The starting design was a nanobody (VHH) of 125 residues, set against an immunoglobulin domain protein from Strongyloidea, of which the sequence here may be a single domain. Both chains are numbered sequentially, without an antibody numbering scheme.

Target: MRSYFPARPVVSVNSSDSMSVSPSDPSLVVAAPLHVSMESTAHIICPVNGYPHPLIVWYKDGIPLETSTKVSFHKNTVEINRIEDEDAGIYRCVASNQFPIYVDGPEQEFEVKVDRQLRISG

Starting nanobody: EVQLQASGGGFVQPGGSLRLSCAASGYTSDIFFIGWFRQAPGKEREFVSAIYTAYDGTTYYADSVKGRFTISRDNSKNTVYLQMNSLRAEDTATYYCAPATLDSKRRFRIPYDYWGQGTQVTVSS

Computed backbone of the complex, before any changes:
Amino acid sequence: MRSYFPARPVVSVNSSDSMSVSPSDPSLVVAAPLHVSMESTAHIICPVNGYPHPLIVWYKDGIPLETSTKVSFHKNTVEINRIEDEDAGIYRCVASNQFPIYVDGPEQEFEVKVDRQLRISG
Amino acid sequence: EVQLQASGGGFVQPGGSLRLSCAASGYTSDIFFIGWFRQAPGKEREFVSAIYTAYDGTTYYADSVKGRFTISRDNSKNTVYLQMNSLRAEDTATYYCAPATLDSKRRFRIPYDYWGQGTQVTVSS
């Protein structure tokens, strides 16, 4: 029962993505840089699954991202509209959920963090 | 909660070298950057150098120290170093290491009122 429903957040990878785990923190994963063009819309995916569905919080260079005309959120994706030079940087998603690991146990919080550098091409 | 402790300061002649250490205790995963800042008496604290805390370890330097100072990290010791070469009298200051963020104007900031203990570097003949 419990091994089926609750699941801590884990990173999903595909063959086109290169990722490494931070040596100082096993909950931090560094993904390959994403290259986007000036004035395009960037879509940065938090490649994380878990149950209950993880809460996703986004940061740029250590500062929380918030919804604006430039920034919008869609489930596991943050959208950055009309890319400018200032949009380059390190984007982190922090995915967390909580559940007891045994019947009637205390709630425990689990998280994984994924960093991806956004680079502007061309 | 993370604690950052700077050490390794001292007296040195112009043109000399020193290596500062920033030892981290506790969990550092929520910190994007560890930065070195310095403050001379009667002056504002200024940015010196920073390093991204993840595996890639991207480094950043103030223009005034570029080419003379090198920031590095030893993950096995959870320690960040600042190698300072070709020291000048104007490098005299109290040096601090602190968690840092990078704002939209590409300036490194120390979050909150972080005032860890610093280490004195004095460059004089």
């Amino acid at each position: 029962m419990r091994s089926y429903f609750p699941a801590r957040p884990v990173v999903s990878v595909n063959s086109s993505d290169s990722m490494s785990v931070s040596p100082s923190d096993p909950s931090l994963v560094v993904a390959a840089p994403l290259h986007v063009s000036m004035e395009s819309t960037a879509h940065i995916i938090c490649p994380v699954n878990g149950y209950p569905h993880p809460l996703i919080v986004w940061y740029k260079d250590g500062i929380p991202l918030e919804t604006s005309t430039k920034v919008s959120f869609h489930k596991n994706t943050v959208e950055i509209n009309r890319i400018e030079d200032e949009d380059a940087g390190i984007y982190r998603c922090v995915a967390s959920n909580q559940f007891p690991i045994y019947v009637d146990g205390p709630e425990q919080e689990f998280e994984v963090k994924v960093d991806r550098q956004l680079r502007i091409s061309g | 909660e993370v604690q950052l402790q700077a050490s390794g300061g001292g007296f040195v002649q112009p043109g000399g070298s020193l290596r500062l250490s920033c030892a981290a205790s506790g969990y550092t995963s929520d910190i994007f950057f560890i930065g070195w800042f310095r403050q001379a008496p009667g002056k504002e604290r200024e940015f010196v150098s920073a390093i991204y805390t993840a595996y890639d370890g991207t480094t950043y330097y103030a223009d005034s120290v570029k080419g003379r100072f090198t920031i590095s990290r030893d993950n096995s010791k959870n320690t960040v170093y600042l190698q300072m070469n070709s020291l000048r009298a104007e490098d005299t200051a109290t040096y601090y290491c602190a968690p840092a963020t990078l704002d939209s104007k590409r300036r490194f900031r120390i979050p909150y009122d972080y005032w860890g203990q610093g280490t004195q570097v004095t460059v004089s003949s």

All structures and binding outcomes described here are computational predictions, not experimental measurements.

The nanobody sat across several target strands and their neighboring loops. In CDR1, F32 lay against the target's Y59, D61, G62, I90 and R92, with F33 beside it on D61 and I90. The binder's Y27 and S29 both hydrogen-bonded to target D25. From CDR2, Y52 rested on target I90 and hydrogen-bonded to D115, while CDR3 met the target's D61–G62 loop through T101, L102 and R106. Each mutant was built from and compared with the best design so far, called the reference.

## Mutant 1: position 103

Changing D to E at position 103 made the design rank far worse. This CDR3 aspartate had only grazed target I63, yet with one more methylene the nanobody could no longer be placed reliably. So slight a contact does not explain the loss, although the shorter side chain may have helped shape the loop.

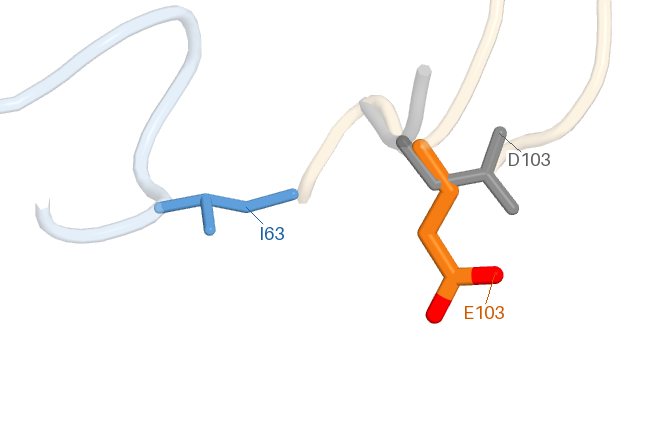
D to E at position 103 beside target I63, with the old side chain in gray, the new one in orange and target residues in blue. Here and below, any dashes link polar atoms that lie close in one sampled model; the text counts only contacts that most of the models share.

## Mutant 2: positions 32 and 56

With F to Q at position 32 and D to T at position 56, predicted binding was far weaker and the pose uncertain. F32 had covered the target patch around Y59 and I90, whereas D56 in CDR2 only brushed target V30. Replacing a flat, nonpolar ring with a flexible amide is the likelier cause, though the two were not separated.

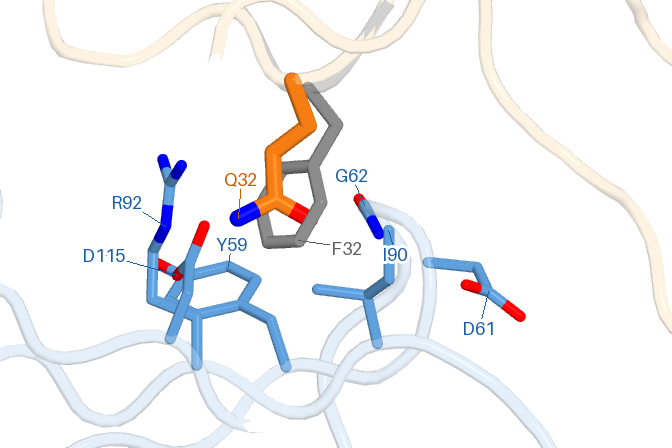
F to Q at position 32, laid onto the reference pose among target Y59, D61, G62, I90, R92 and D115.

## Mutant 3: position 27

The mutation Y to R at position 27 ranked better and became the reference. The tyrosine had hydrogen-bonded to the target's D25 and S27. Arginine instead formed a salt bridge with target E111, which plausibly outweighed its closeness to the positive K113. Elsewhere, the binder's S29 lost a hydrogen bond to K113 but settled against L28, and its Y55 exchanged target P23 for V30.

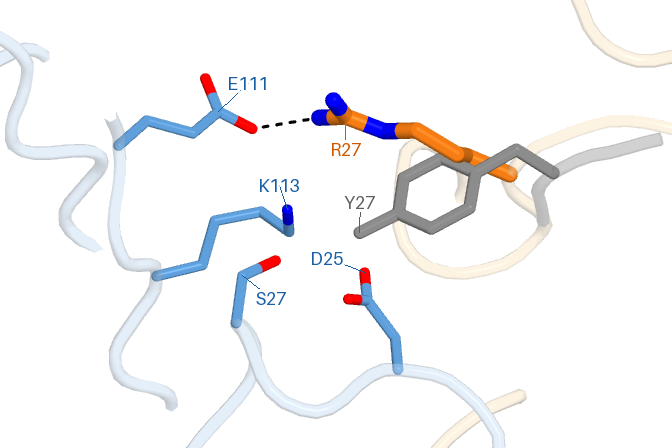
Y to R at position 27, with target D25, S27, E111 and K113.

## Mutant 4: positions 27 and 103

Combining R to E at position 27 with D to L at position 103 ranked far worse, leaving no dependable model of the complex. Reversing the charge at 27 would turn the salt bridge with target E111 into a repulsion. But position 103 had already proved sensitive, so either mutation could have been responsible.

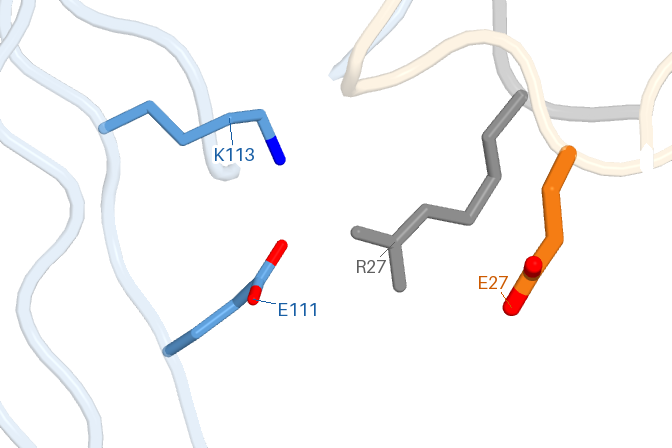
R to E at position 27, laid onto the reference pose near target E111 and K113.

## Mutant 5: positions 29 and 58

S to G at position 29, together with T to I at position 58, gave stronger predicted binding, and both were carried forward. Glycine gave up the serine's contact with target L28, but its backbone hydrogen-bonded to D25 and still held R92. In CDR2, T58 had made no lasting contact, while isoleucine reached target I90, a natural hydrophobic partner. The gain belongs to the pair.

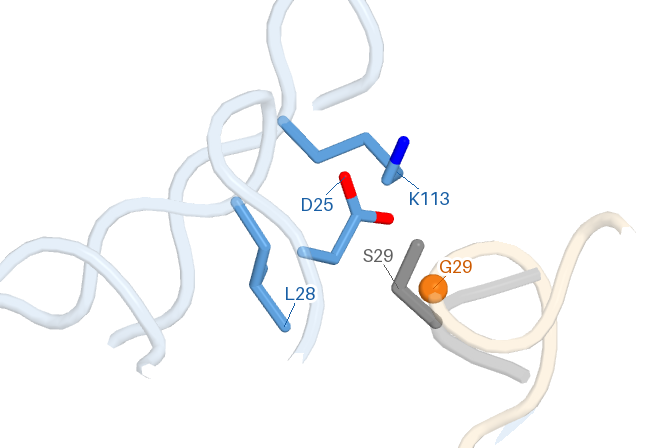
S to G at position 29, with target D25, L28 and K113.

## Mutant 6: positions 29, 102 and 104

This mutant carried G to S at position 29, L to R at position 102 and S to T at position 104, and it ranked far worse. No convincing pose emerged. Serine had been tolerated at 29 before, and S104 had no regular target partner. That directs suspicion to L102, which had leaned on target D61 and shared a main-chain hydrogen bond with it.

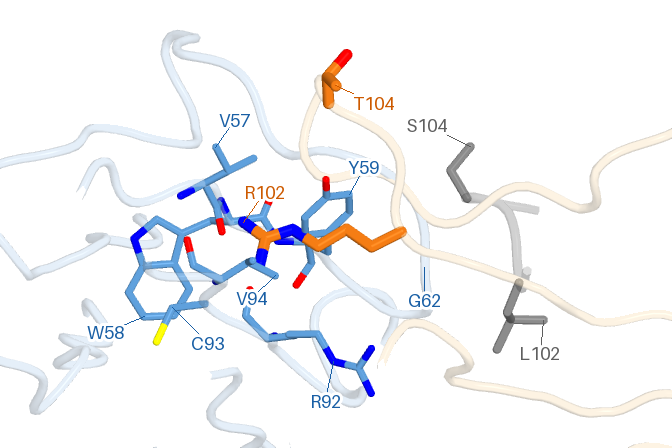
L to R at position 102 and S to T at position 104, laid onto the reference pose with target residues including Y59, G62 and R92.

## Mutant 7: position 102

On its own, L to R at position 102 left predicted binding far weaker, again without a settled pose. This mutation was therefore enough to undo the modelled complex. Arginine might seem a good partner for the acidic target D61, but its bulky guanidinium group may have been hard to fit while keeping the two backbones paired.

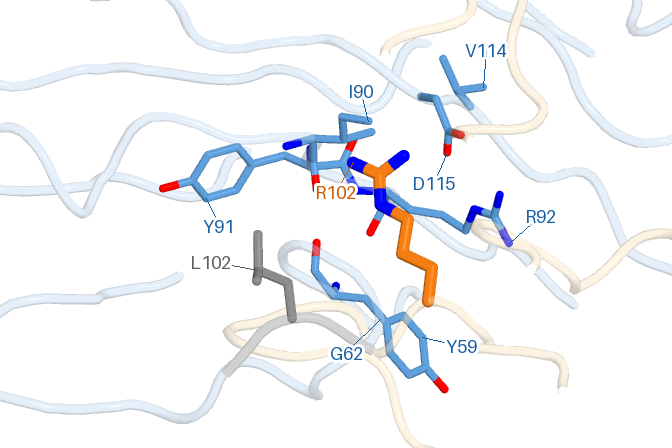
L to R at position 102, laid onto the reference pose with target residues including Y59, G62, I90 and R92.

## Mutant 8: positions 102 and 110

Pairing L to R at position 102 with I to V at position 110 also ranked far worse. I110 in CDR3 had no persistent contact with the target, and trimming it did not restore a reliable pose. The arginine alone could account for this, so little was learned about valine.

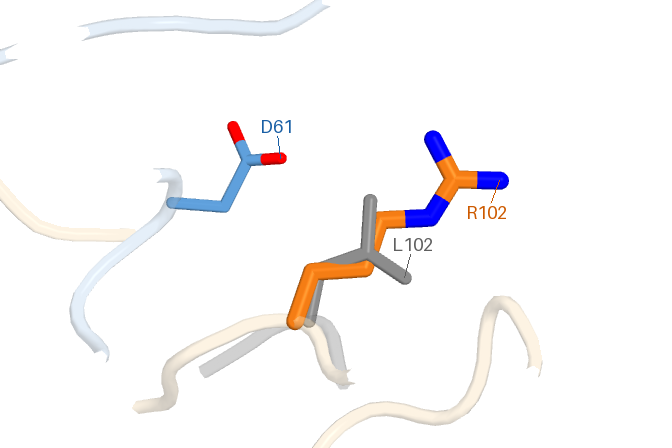
L to R at position 102, laid onto the reference pose beside target D61.

## Mutant 9: position 32

After F to Y at position 32, predicted binding became far weaker. One added hydroxyl was enough to leave the nanobody's placement uncertain. The phenylalanine had been hemmed in by target Y59, D61, G62, I90 and R92, which suggests a snug site with little room for a polar tip. That would also fit the earlier glutamine result.

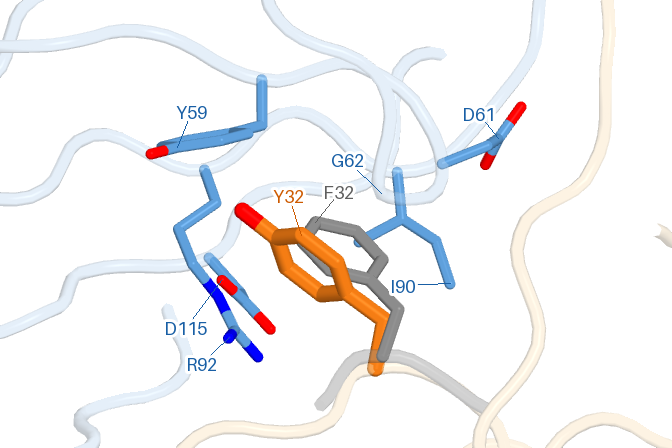
F to Y at position 32, laid onto the reference pose among target Y59, D61, G62, I90, R92 and D115.

## Mutant 10: positions 29, 33 and 55

G to T at position 29, F to Y at position 33 and Y to G at position 55 together ranked better, making a new reference. Threonine hydrogen-bonded to target D25, recovered the contact with L28 and kept the backbone bond to R92. Y33 let go of target I90 but gained a hydrogen bond to D61, a good match for a hydroxyl. Y55 had been lying against target S20 and P23, while glycine merely skimmed V30.

The binder's T101 also reached target I63, while R27 lost its bridge to E111 and I58 left I90. The new polar contacts may have paid for these losses, but no single mutation can be credited.

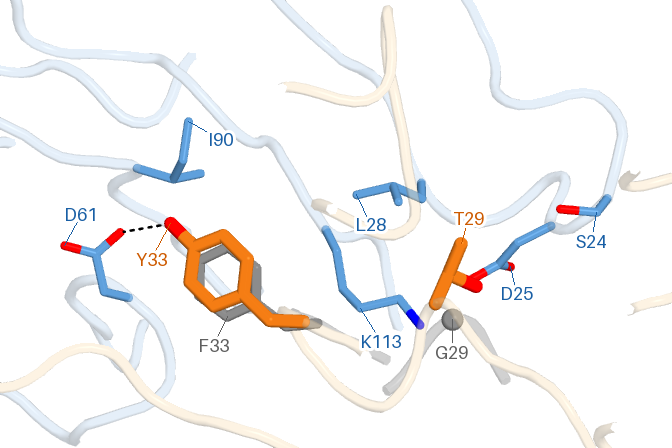
G to T at position 29 and F to Y at position 33, with target S24, D25, L28, D61, I90 and K113.

## Mutant 11: position 102

L to K at position 102 ranked about the same and was not kept. Lysine preserved the leucine's main-chain bond and close contact with target D61 and added a salt bridge to it, while the binder's Y33 picked up I90. The cost of desolvating the charges may have cancelled any benefit. Positive charge was thus tolerated here, hinting that arginine's problem was shape, although arginine had been tried on an earlier reference.

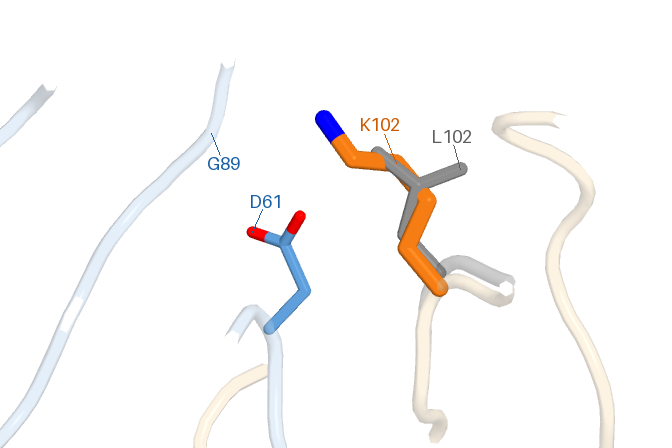
L to K at position 102, with target D61 and G89.

## Mutant 12: position 52

The design with Y to D at position 52 ranked far worse and had no well-defined pose. Tyrosine had served two purposes, covering target I90 with its ring and hydrogen-bonding to D115. Aspartate would offer little to the isoleucine and probably repel D115.

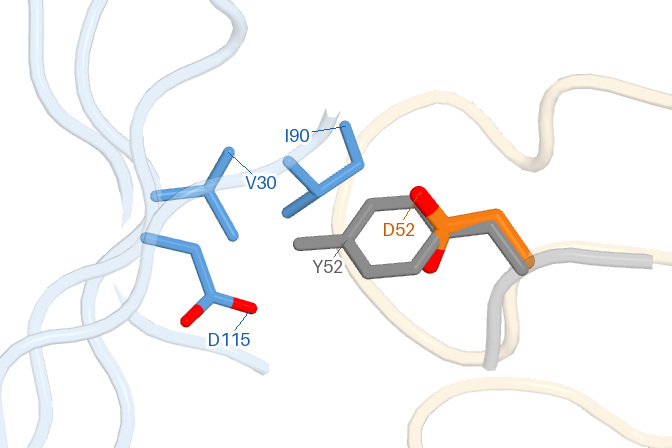
Y to D at position 52, laid onto the reference pose with target V30, I90 and D115.

## Mutant 13: positions 52, 55 and 103

For Y to F at position 52, G to S at position 55 and D to Q at position 103, predicted binding was far weaker. The complex could not be modelled with assurance. Phenylalanine retained the ring but lacked the hydroxyl for target D115, and G55 had only a passing contact with V30. Since the sensitive D103 changed too, this does not establish that the hydroxyl was essential.

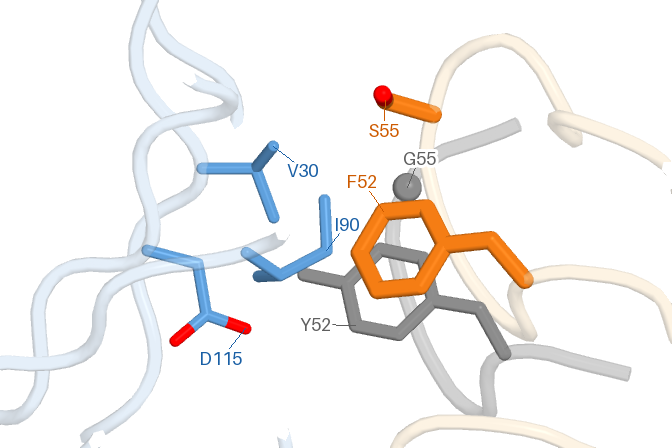
Y to F at position 52 and G to S at position 55, with target V30, I90 and D115.

## Mutant 14: positions 33, 52 and 106

The combination of Y to N at position 33, Y to M at position 52 and R to N at position 106 ranked far worse, with no trustworthy pose. It removed the tyrosines that had engaged target D61, I90 and D115. By then R106 lay only lightly against target E86 and A88, so the lost rings seem the more probable cause.

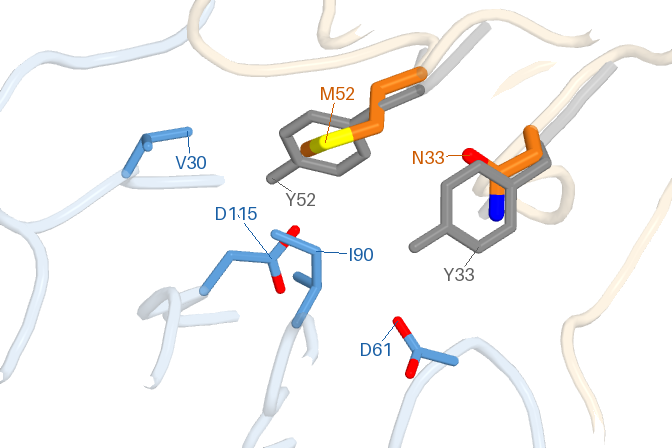
Y to M at position 52 and Y to N at position 33, laid onto the reference pose with target V30, D61, I90 and D115.

## Mutant 15: positions 27, 33 and 100

R to Y at position 27, Y to F at position 33 and A to L at position 100 gave far weaker predicted binding. In the reference, R27 formed a salt bridge with target D25, but the restored tyrosine found no stable partner. F33 touched target D61 and I90 without the hydrogen bond, and neither residue at 100 engaged the target consistently. Losing the polar contacts may explain the drop, though an effect of leucine on CDR3 cannot be excluded.

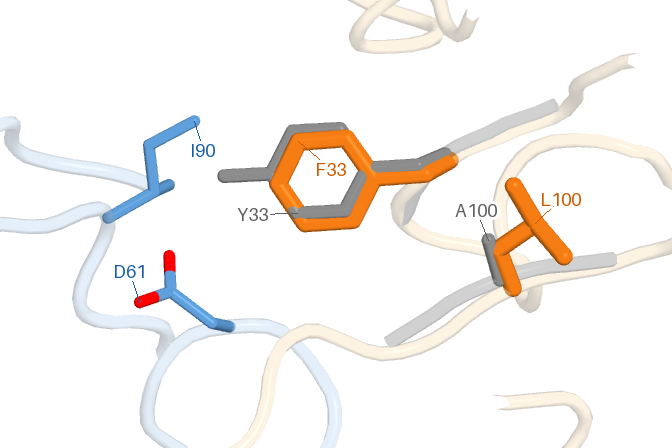
Y to F at position 33 and A to L at position 100, with target D61 and I90.

## The final design

The best design overall was mutant 10, which differed from the start by R27, T29, Y33, G55 and I58. It ranked far better than the starting nanobody, and its predicted interface was moderately confident.

Final nanobody: EVQLQASGGGFVQPGGSLRLSCAASGRTTDIFYIGWFRQAPGKEREFVSAIYTAGDGITYYADSVKGRFTISRDNSKNTVYLQMNSLRAEDTATYYCAPATLDSKRRFRIPYDYWGQGTQVTVSS

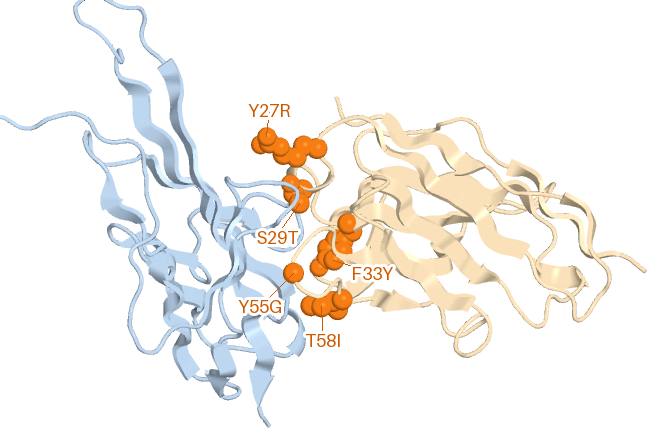
The final complex, with the target in pale blue, the binder in pale orange and the side chains that differ from the start as orange spheres.

The predictions favored an aromatic center with polar contacts around it. On the binder, that meant phenylalanine at 32 against the target's Y59 and I90 patch, tyrosine at 52 spanning I90 and D115, and a ring at 33, with tyrosine able to bond to D61. Position 102 accepted leucine or lysine, both keeping the backbone paired with target D61, while T101 lay along G62 and I63.

At the CDR1 edge, the models favored arginine at 27, within reach of target D25 or E111, and a small residue at 29 bonding to D25 and R92. The binder's D30 completed that edge with a salt bridge to target K113. The clearest things to avoid were tyrosine at 32, aspartate at 52, arginine at 102 and glutamate at 103. Every mutant that replaced D103 ranked far worse, so the predictions favored keeping it despite its minimal contact with the target.